# Fitting a minibinder to an HPr surface

How do you cover a greasy patch when charged and polar groups lie all around it? Our target, an HPr domain-containing protein from Pseudomonadota, exposes flexible methionines and small alanines close to lysine, arginine and a stretch of polar backbone. A partner has to deal with both kinds of chemistry at once.

Target sequence: MDKTKQSSTKIIRESVEIANRKGLHARAAAQFVKEASKFKANIHVQCRDRRVPATSIMGLMMLTAGLGTVIQIEATGLEALEAIQSLKNLVLNKFSEE

Starting minibinder, 91 residues: DSEEEESEEDEEKFRKLDRKFNKLLEKLFEEKDFDDDEIDDDFNDFIYKLIKRFKSSGGGFSSYKEYMKSFFNKHGLSDLLKELEEEEEEQ

Structure prediction before any mutation:
């Protein structure tokens, strides 16, 4: 069995700039949470002085991350790298909106 | 963060509320076609006000109930609100 447990305690953190006009609003936050749930990873998002779990639509909305705001996506766990790559792509694709 | 300074009981109440909102919003965006711009602005304002009320009231859910009913009725979401209320009774 390939041992990937070393990455499960490693914190992977990457920044991405909000690119959609509405920012991390209700629909975008729901998409973010849904995408994050696909991965075996513990995921958090930090913006300014707030850090929230990527399991919380309300938490993500509380970040008030608008267009041009930089957020940090933090992930640990078996699929942490995959989760960050997917979530960064979701943000860069503007949550499939304008 | 003031949430980290609260008791374990207050944190559990907030997590239960958060899980119910996650389920409600997932169903909302799956089942409803609605004006994304207008609804999203109202939801952002609603969530912000809900959180302020939660922190100022010490986490009492009853102080949110009428506010939630008013918001969901305004947007034609009464059926989804009934689902949220049923989950509360199962606690």
């Amino acid at each position: 069995m390939d041992k990937t447990k070393q990455s499960s305690t490693k914190i992977i953190r990457e920044s991405v700039e909000i690119a959609n006009r509405k920012g991390l609003h209700a629909r975008a936050a729901a998409q973010f949470v849904k995408e994050a749930s696909k991965f075996k990873a513990n995921i958090h998002v930090q913006c300014r002085d707030r850090r929230v779990p990527a399991t919380s639509i309300m938490g993500l909305m509380m970040l008030t991350a608008g267009l041009g705001t930089v957020i940090q996506i933090e992930a640990t766990g078996l699929e942490a790298l995959e989760a960050i790559q997917s979530l960064k792509n979701l943000v860069l694709n503007k949550f499939s909106e304008e | 963060d003031s949430e980290e300074e609260e008791s374990e009981e207050d944190e559990e109440k907030f997590r239960k509320l958060d899980r119910k909102f996650n389920k409600l919003l997932e169903k909302l965006f799956e089942e409803k076609d609605f004006d994304d711009d207008e609804i999203d602005d109202d939801f952002n304002d609603f969530i912000y006000k809900l959180i302020k009320r939660f922190k100022s009231s010490g986490g009492g859910f009853s102080s949110y109930k009428e506010y939630m009913k008013s918001f969901f009725n305004k947007h034609g979401l009464s059926d989804l609100l009934k689902e949220l209320e049923e989950e509360e009774e199962e606690q």

Every structure and binding outcome here comes from computation rather than measurement. The binder faces the target with its first two helices. Each round mutates the parent sequence, meaning the best design so far, and is compared with it.

## 1. F21->Y/F43->Y

Predicted binding is weaker, so we keep the starting sequence. In the parent, binder F21 rests on target M58 and binder F43 on target A26. Each tyrosine adds a hydroxyl, which may be costly to bury against nonpolar side chains. The variant cannot be placed reliably on the target, and we cannot separate the two mutations.

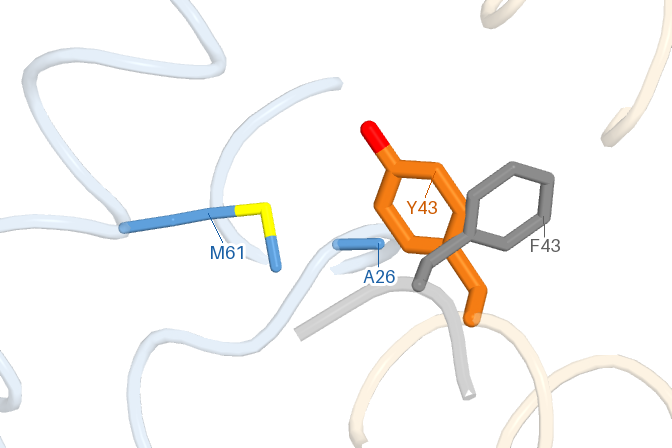
F43->Y near target A26 and M61, with the old side chain gray, the new one orange and target residues blue. Here and below, any dashes link polar atoms that lie close in one sampled model; the description keeps to bonds found in a majority of the models.

## 2. F21->L/S70->E/S78->E

This combination strengthens predicted binding and becomes the parent sequence. Leucine keeps position 21 against target M58 with less bulk, while neither glutamate makes steady target contact. Binder D18 gains hydrogen bonds to the backbone of target I57 and M58, and binder D35 pairs with target R27, although binder N22 loses its bond to the I57 backbone. Perhaps the smaller residue lets helix 1 settle, but it is not tested alone.

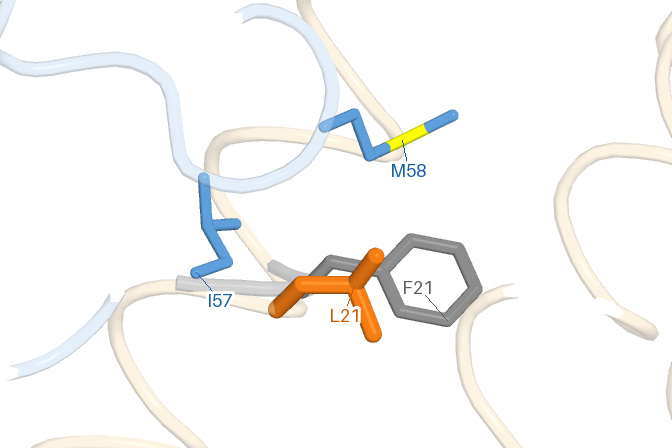
F21->L beside target I57 and M58.

## 3. D18->L/L21->H

The prediction is for weaker binding, and the parent stays. Binder D18 hydrogen-bonds to target S56 and the backbone of I57 and M58, which a leucine side chain cannot do. Histidine, meanwhile, brings a polar ring to where binder L21 meets target M58. Either mismatch could matter; no dependable complex emerges to tell us.

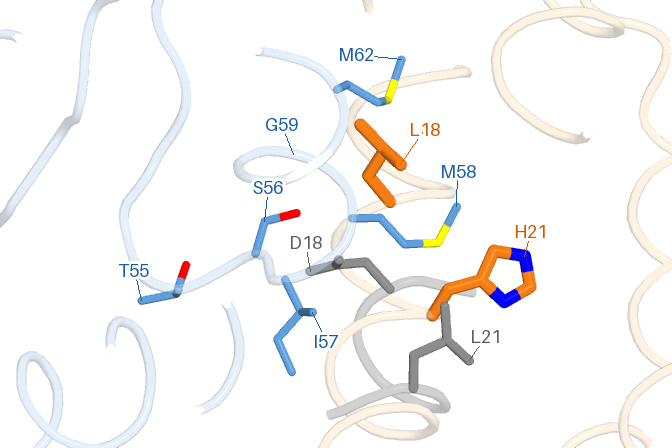
D18->L/L21->H with target S56, I57 and M58.

## 4. F34->Q/D35->W/N44->Y/I51->L

Predicted binding weakens, and we carry nothing forward. In the parent, binder F34 lies against target R27, and binder D35 forms a salt bridge with it. Binder N44 hydrogen-bonds to the backbone of target A26, and binder I51 touches target M58 and M62. All these partners change together, and the variant's placement is too uncertain to identify a cause.

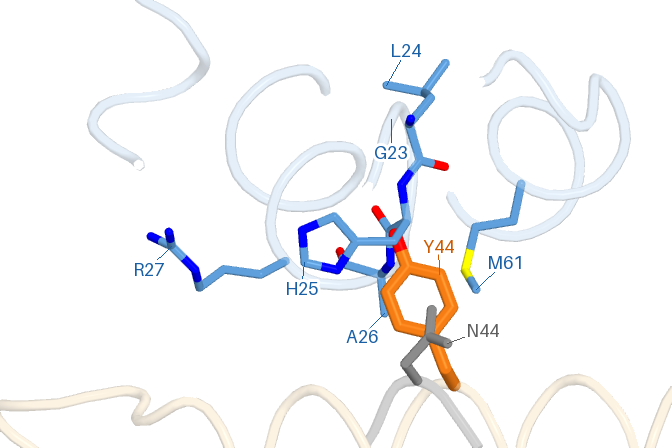
N44->Y, overlaid on the parent's pose, near target H25, A26 and R27.

## 5. L25->A/I47->V

Here predicted binding is stronger, giving us a new parent sequence. Binder L25 lies against target A30 and I57, whereas alanine only grazes A30. Valine at binder position 47 retains the contact with target M61. Both mutations remove carbon, so the gain may reflect relief of crowding, though we cannot divide the credit.

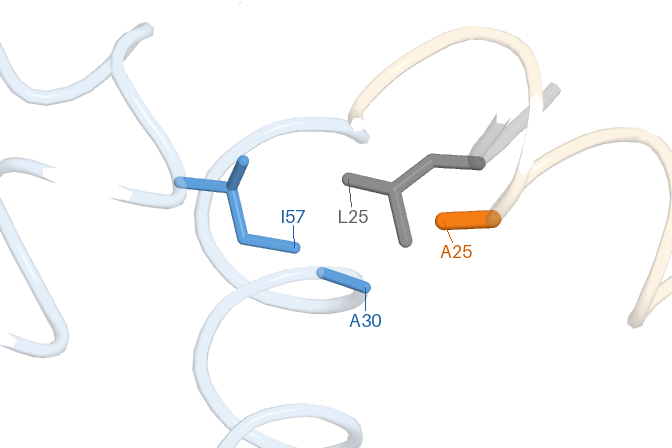
L25->A facing target A30 and I57.

## 6. F54->Y

Predicted binding is essentially unchanged, and we retain the parent. Neither ring at binder position 54 makes a lasting target contact, which probably explains why the hydroxyl matters so little. Binder N22 loses its hydrogen bond to the backbone of target T55, without an evident penalty.

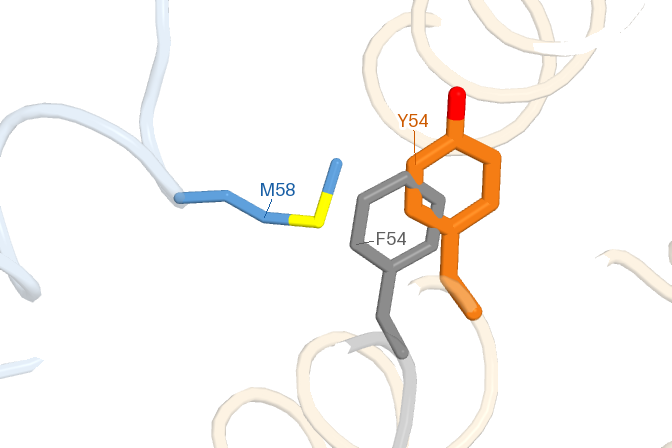
F54->Y with target M58.

## 7. D18->L/F34->E/I51->Y

These mutations give weaker predicted binding and are dropped. Binder L18 gives up aspartate's hydrogen bonds and just brushes target M58. Binder E34 bonds to target R27 through its backbone, while binder Y51 keeps target M62 but loses M58.

The whole binder shifts. Helix 2 picks up contacts with target M58 and M61, but binder F14 and L17 leave M58. Leucine at 18 has now accompanied two losses, suggesting that those hydrogen bonds help position helix 1.

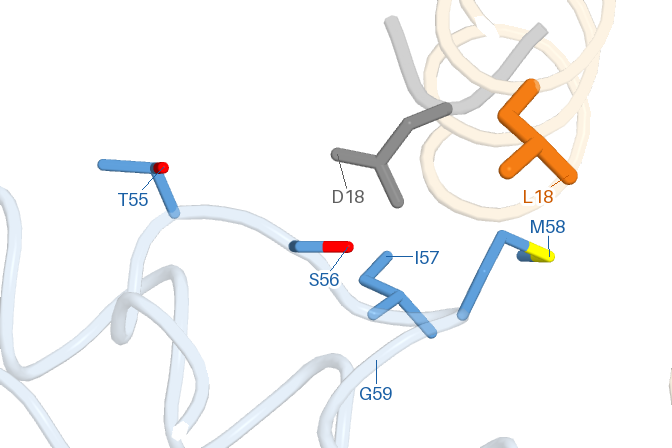
D18->L beside target S56, I57 and M58.

## 8. Y48->T

This single mutation makes predicted binding stronger, and we adopt it. Binder Y48 leans on target M61, which threonine scarcely reaches. Yet binder I51 now meets M61, binder V47 reaches target A26, and binder F29 reaches target K34. The gain belongs to this mutation, and a reasonable inference is that the ring keeps its neighbours from seating fully.

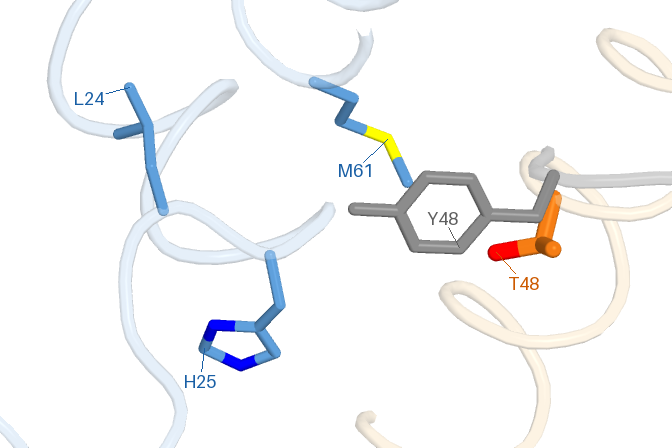
Y48->T near target L24, H25 and M61.

## 9. F14->M/N22->L/E31->N

We get stronger predicted binding and a new parent sequence. Binder M14 keeps phenylalanine's contacts with target M58 and M62, using a more flexible chain. Binder position 22 trades a hydrogen bond to the target T55 backbone and contact with I57 for packing against V33 and K34. Leucine plausibly suits valine and the hydrocarbon stem of lysine.

Binder position 31 stays off the target. Binder D37 gains a salt bridge to target K22, while binder F29 leaves target A30, Q31 and K34. No individual mutation can claim the improvement.

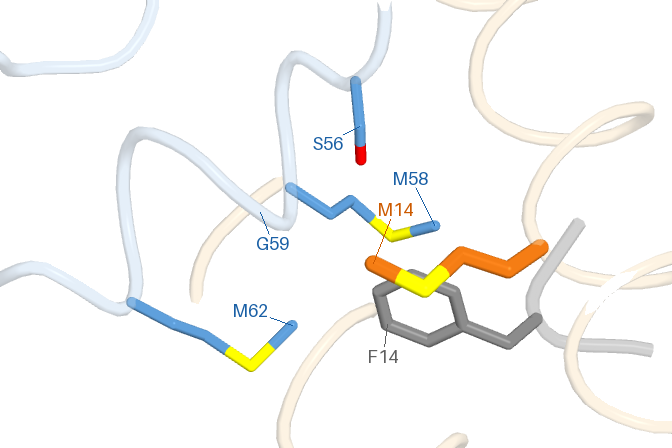
F14->M against target M58 and M62.

## 10. F29->K/F43->Y/I51->F

Predicted binding is far weaker, so the parent stands. Binder F29 lies along target R27; lysine loses that contact and hardly touches target Q31, perhaps repelled by the arginine. Binder Y43 still covers target A26 and R27, while binder F51 keeps target M58 and M62 but misses M61. Lost packing may contribute, although the causes are entangled.

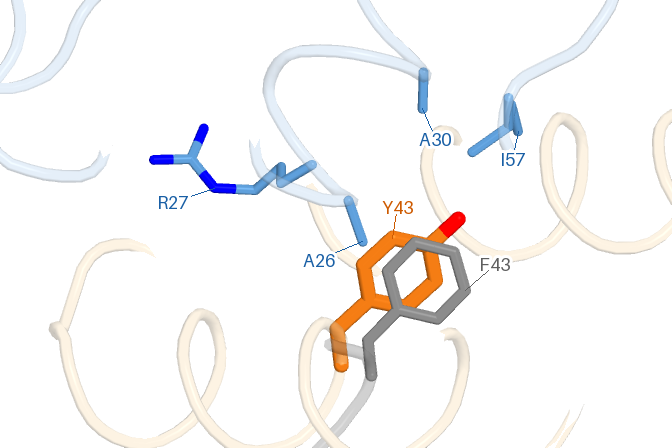
F43->Y with target A26, R27, A30 and I57.

## 11. L21->I/D36->A/V47->W/L50->M

Much weaker predicted binding rules this variant out. Binder I21 adds target I57 to its M58 contact, and binder W47 spreads across target M58, M61 and M62 while leaving A26. Binder A36 and M50 have no steady target partners. Elsewhere, binder D40 loses its salt bridge to target R27, and binder L22 loses target K34. The tryptophan may be propping the surfaces apart despite its extra contacts.

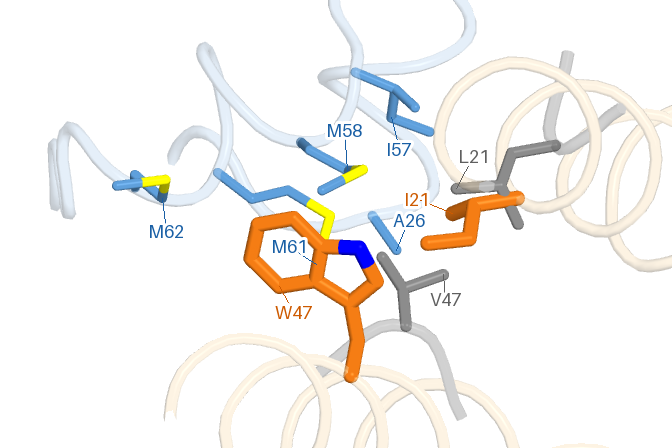
V47->W/L21->I among target A26, I57, M58, M61 and M62.

## 12. F29->W/D40->N

Binding is predicted to be weaker, and we keep the parent. Binder D40 forms salt bridges with target K22 and R27 and a hydrogen bond with H25. Neutral asparagine retains only packing against R27, and binder D37 also loses target K22. Binder W29 moves from target R27 to A30, Q31 and K34. Losing the charge is a likely cost, even though D40 sits near the like-charged target E97, but the tryptophan could contribute too.

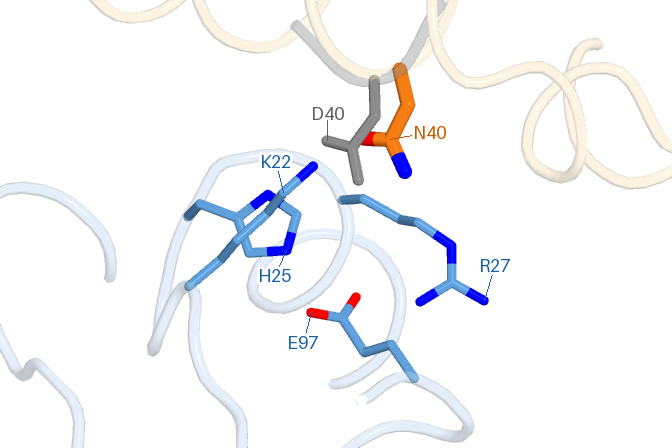
D40->N with target K22, H25, R27 and E97.

## 13. E26->S/F29->M/D36->E/K55->R

The result is weaker predicted binding, with no change of parent. Binder M29 touches target Q31 in place of R27, possibly a poor trade for a flat ring against arginine. Binder position 26 skims target K34 before and after, and position 36 remains out of contact. Binder R55 rests on target M62, without lysine's close approach to the like-charged target R50. Any benefit there does not rescue the set.

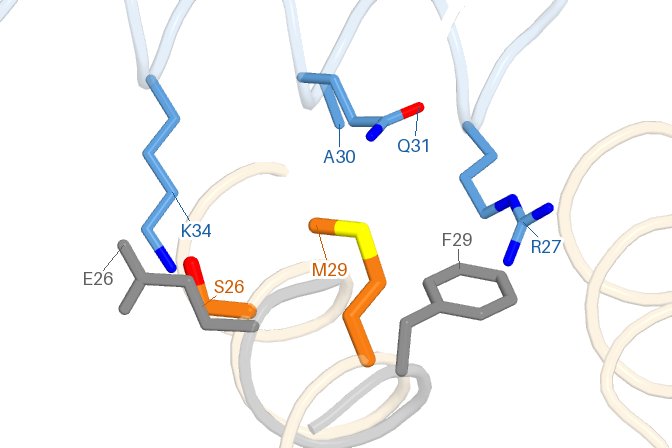
F29->M/E26->S near target R27, Q31 and K34.

## 14. D1->N/D18->E/F34->I/D36->E

Predicted binding comes out stronger, and this becomes the parent sequence. Binder E18 preserves the hydrogen bonds to target S56 and the backbone of I57 and M58, and its longer chain adds packing against I57. A carboxylate is well suited to accepting bonds from hydroxyl and backbone NH groups. The other mutated positions make no steady target contact, so E18 is the likeliest contributor, though it is not isolated.

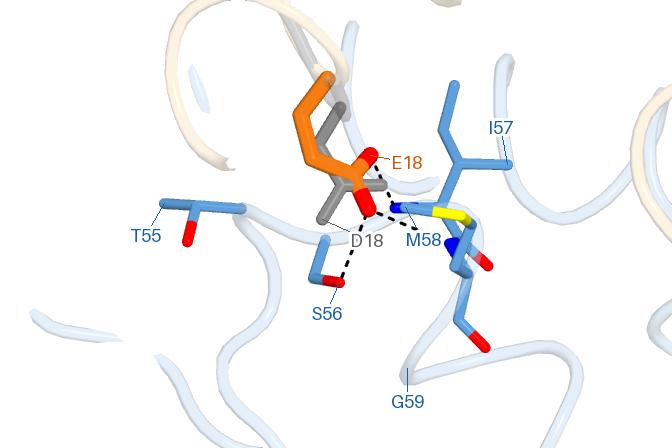
D18->E beside target S56, I57 and M58.

## 15. E3->I/D40->A/E86->A

Predicted binding drops sharply, and the parent is retained. Binder A40 still touches target R27 but cannot form aspartate's salt bridge to K22 or hydrogen bond to H25. Binder L22 and E26 also lose target K34, and binder F43 loses target R27. Since binder positions 3 and 86 are off the interface, the missing carboxylate at 40 is the leading explanation.

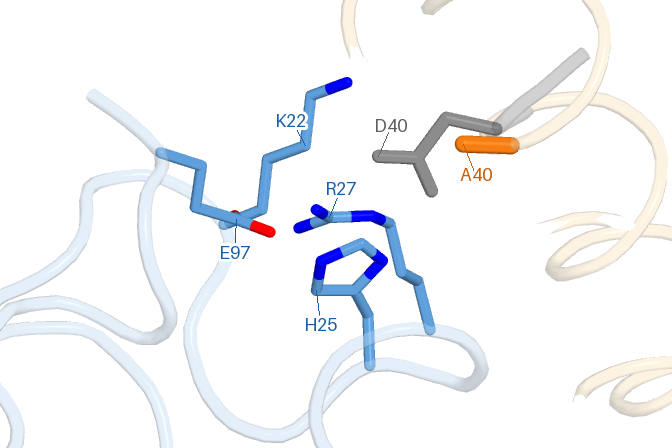
D40->A facing target K22, H25, R27 and E97.

## 16. L22->F

With this one mutation, predicted binding is far weaker, so leucine stays. Phenylalanine touches the same target residues, A30, V33 and K34. Some contacts appear elsewhere, but binder E18 loses its packing on target I57, binder E26 loses target K34, and binder D40 loses packing on target R27. The ring may be too bulky for this spot, disturbing the fit along both helices.

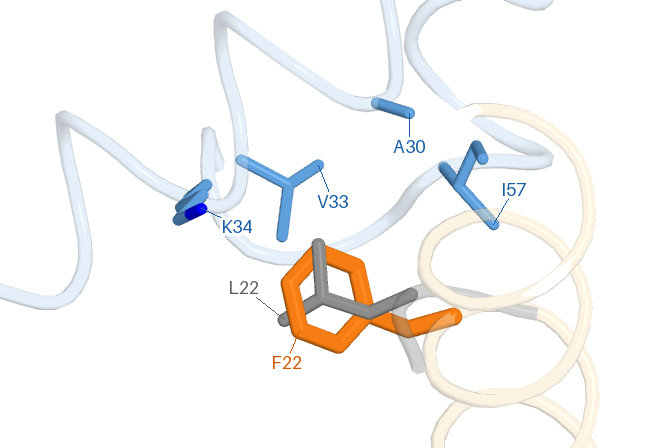
L22->F against target A30, V33 and K34.

## 17. F43->N/L50->N/I51->M

This set greatly weakens predicted binding and is discarded. In the parent, binder F43 covers target A26 and R27, binder L50 grazes target M58, and binder I51 spans target M58, M61 and M62. The asparagines remove nonpolar surface and might also destabilize the binder itself. With no trustworthy model of the complex, that remains conjecture.

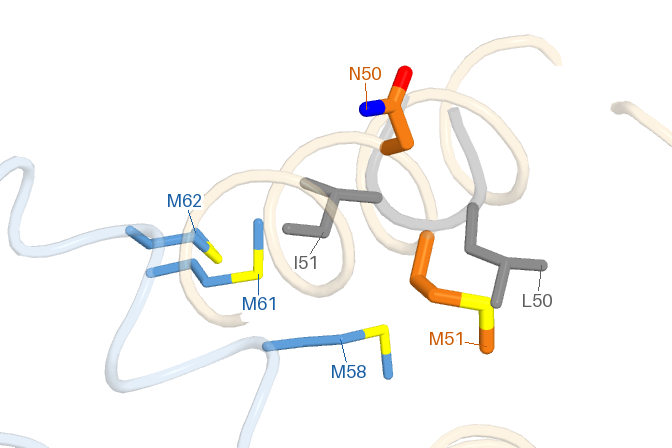
I51->M/L50->N, overlaid on the parent's pose, with target M58, M61 and M62.

## 18. F29->E/K32->E/D40->L/F43->Y

Far weaker binding is predicted, leaving the parent in place. Leucine cannot reproduce the bonds from binder D40 to target K22 and H25. The binder rings at 29 and 43, both against target R27, change as well, while position 32 has no steady contact in the parent. The variant finds no convincing position, so we cannot tell whether binder E29 could pair with that arginine.

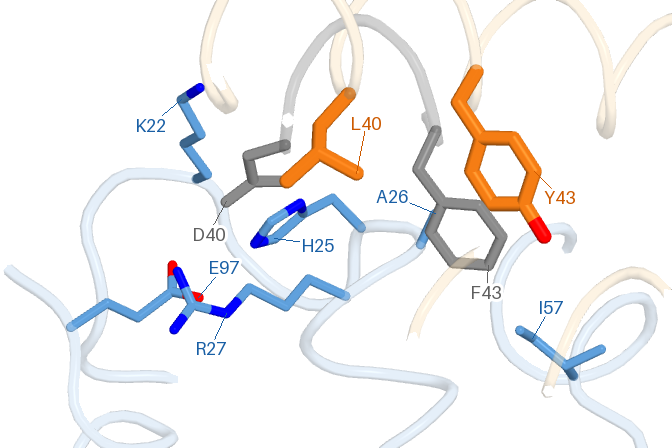
D40->L/F43->Y near target K22, H25, A26 and R27.

## 19. L21->M/K32->R/F43->N

Predicted binding is much weaker, and the parent holds. Methionine keeps binder position 21, which faces target M58, nonpolar, and arginine preserves the charge at 32. The most drastic change is losing the binder F43 ring over target A26 and R27. That makes it the main suspect, although the variant's placement is unresolved.

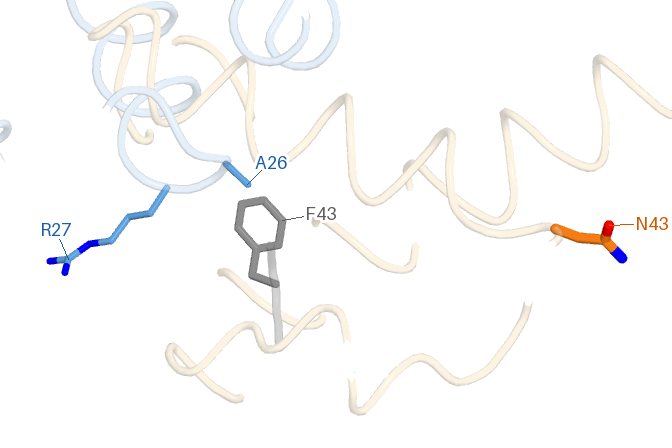
F43->N, overlaid on the parent's pose, beside target A26 and R27.

## What this target asks of a binder

The best design comes from round 14 and accumulates the mutations of rounds 2, 5, 8, 9 and 14. Its predicted binding is far stronger than the starting design's, and its interface is modelled with confidence.

Final sequence: NSEEEESEEDEEKMRKLERKLLKLAEKLFENKDIDEDEIDDDFNDFVTKLIKRFKSSGGGFSSYKEYMKEFFNKHGLEDLLKELEEEEEEQ

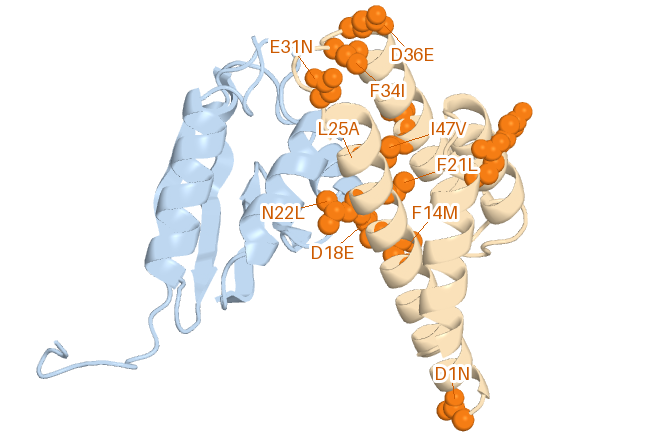
The final complex, with the target pale blue, the binder pale orange and side chains that differ from the start as orange spheres.

The predictions favor moderately sized nonpolar side chains over the target's methionines. Binder M14, L17 and L21 meet target M58, binder V47 meets target A26 and M61, and binder I51 spans all three methionines. Binder L22 covers target A30, V33 and K34, and small residues at binder positions 25 and 48 appear to leave room for this fit.

They also favor two acidic anchors. Binder E18 engages target S56 and the adjoining backbone. Binder D40 engages target K22 and H25, with binder D37 and D41 also pairing with K22. Nearby, binder N44 bonds to the backbone of target A26, and binder F29 and F43 lie against target R27. Every variant replacing either phenylalanine has weaker predicted binding, though always alongside other mutations.

The predictions argue against neutral residues at binder positions 18 and 40, and against large rings at 22 and 48, where single mutations provide the evidence. Rings at 47 and 51 also look unfavorable, with less certainty. On this surface, the models favor well-placed carboxylates around compact hydrophobic packing.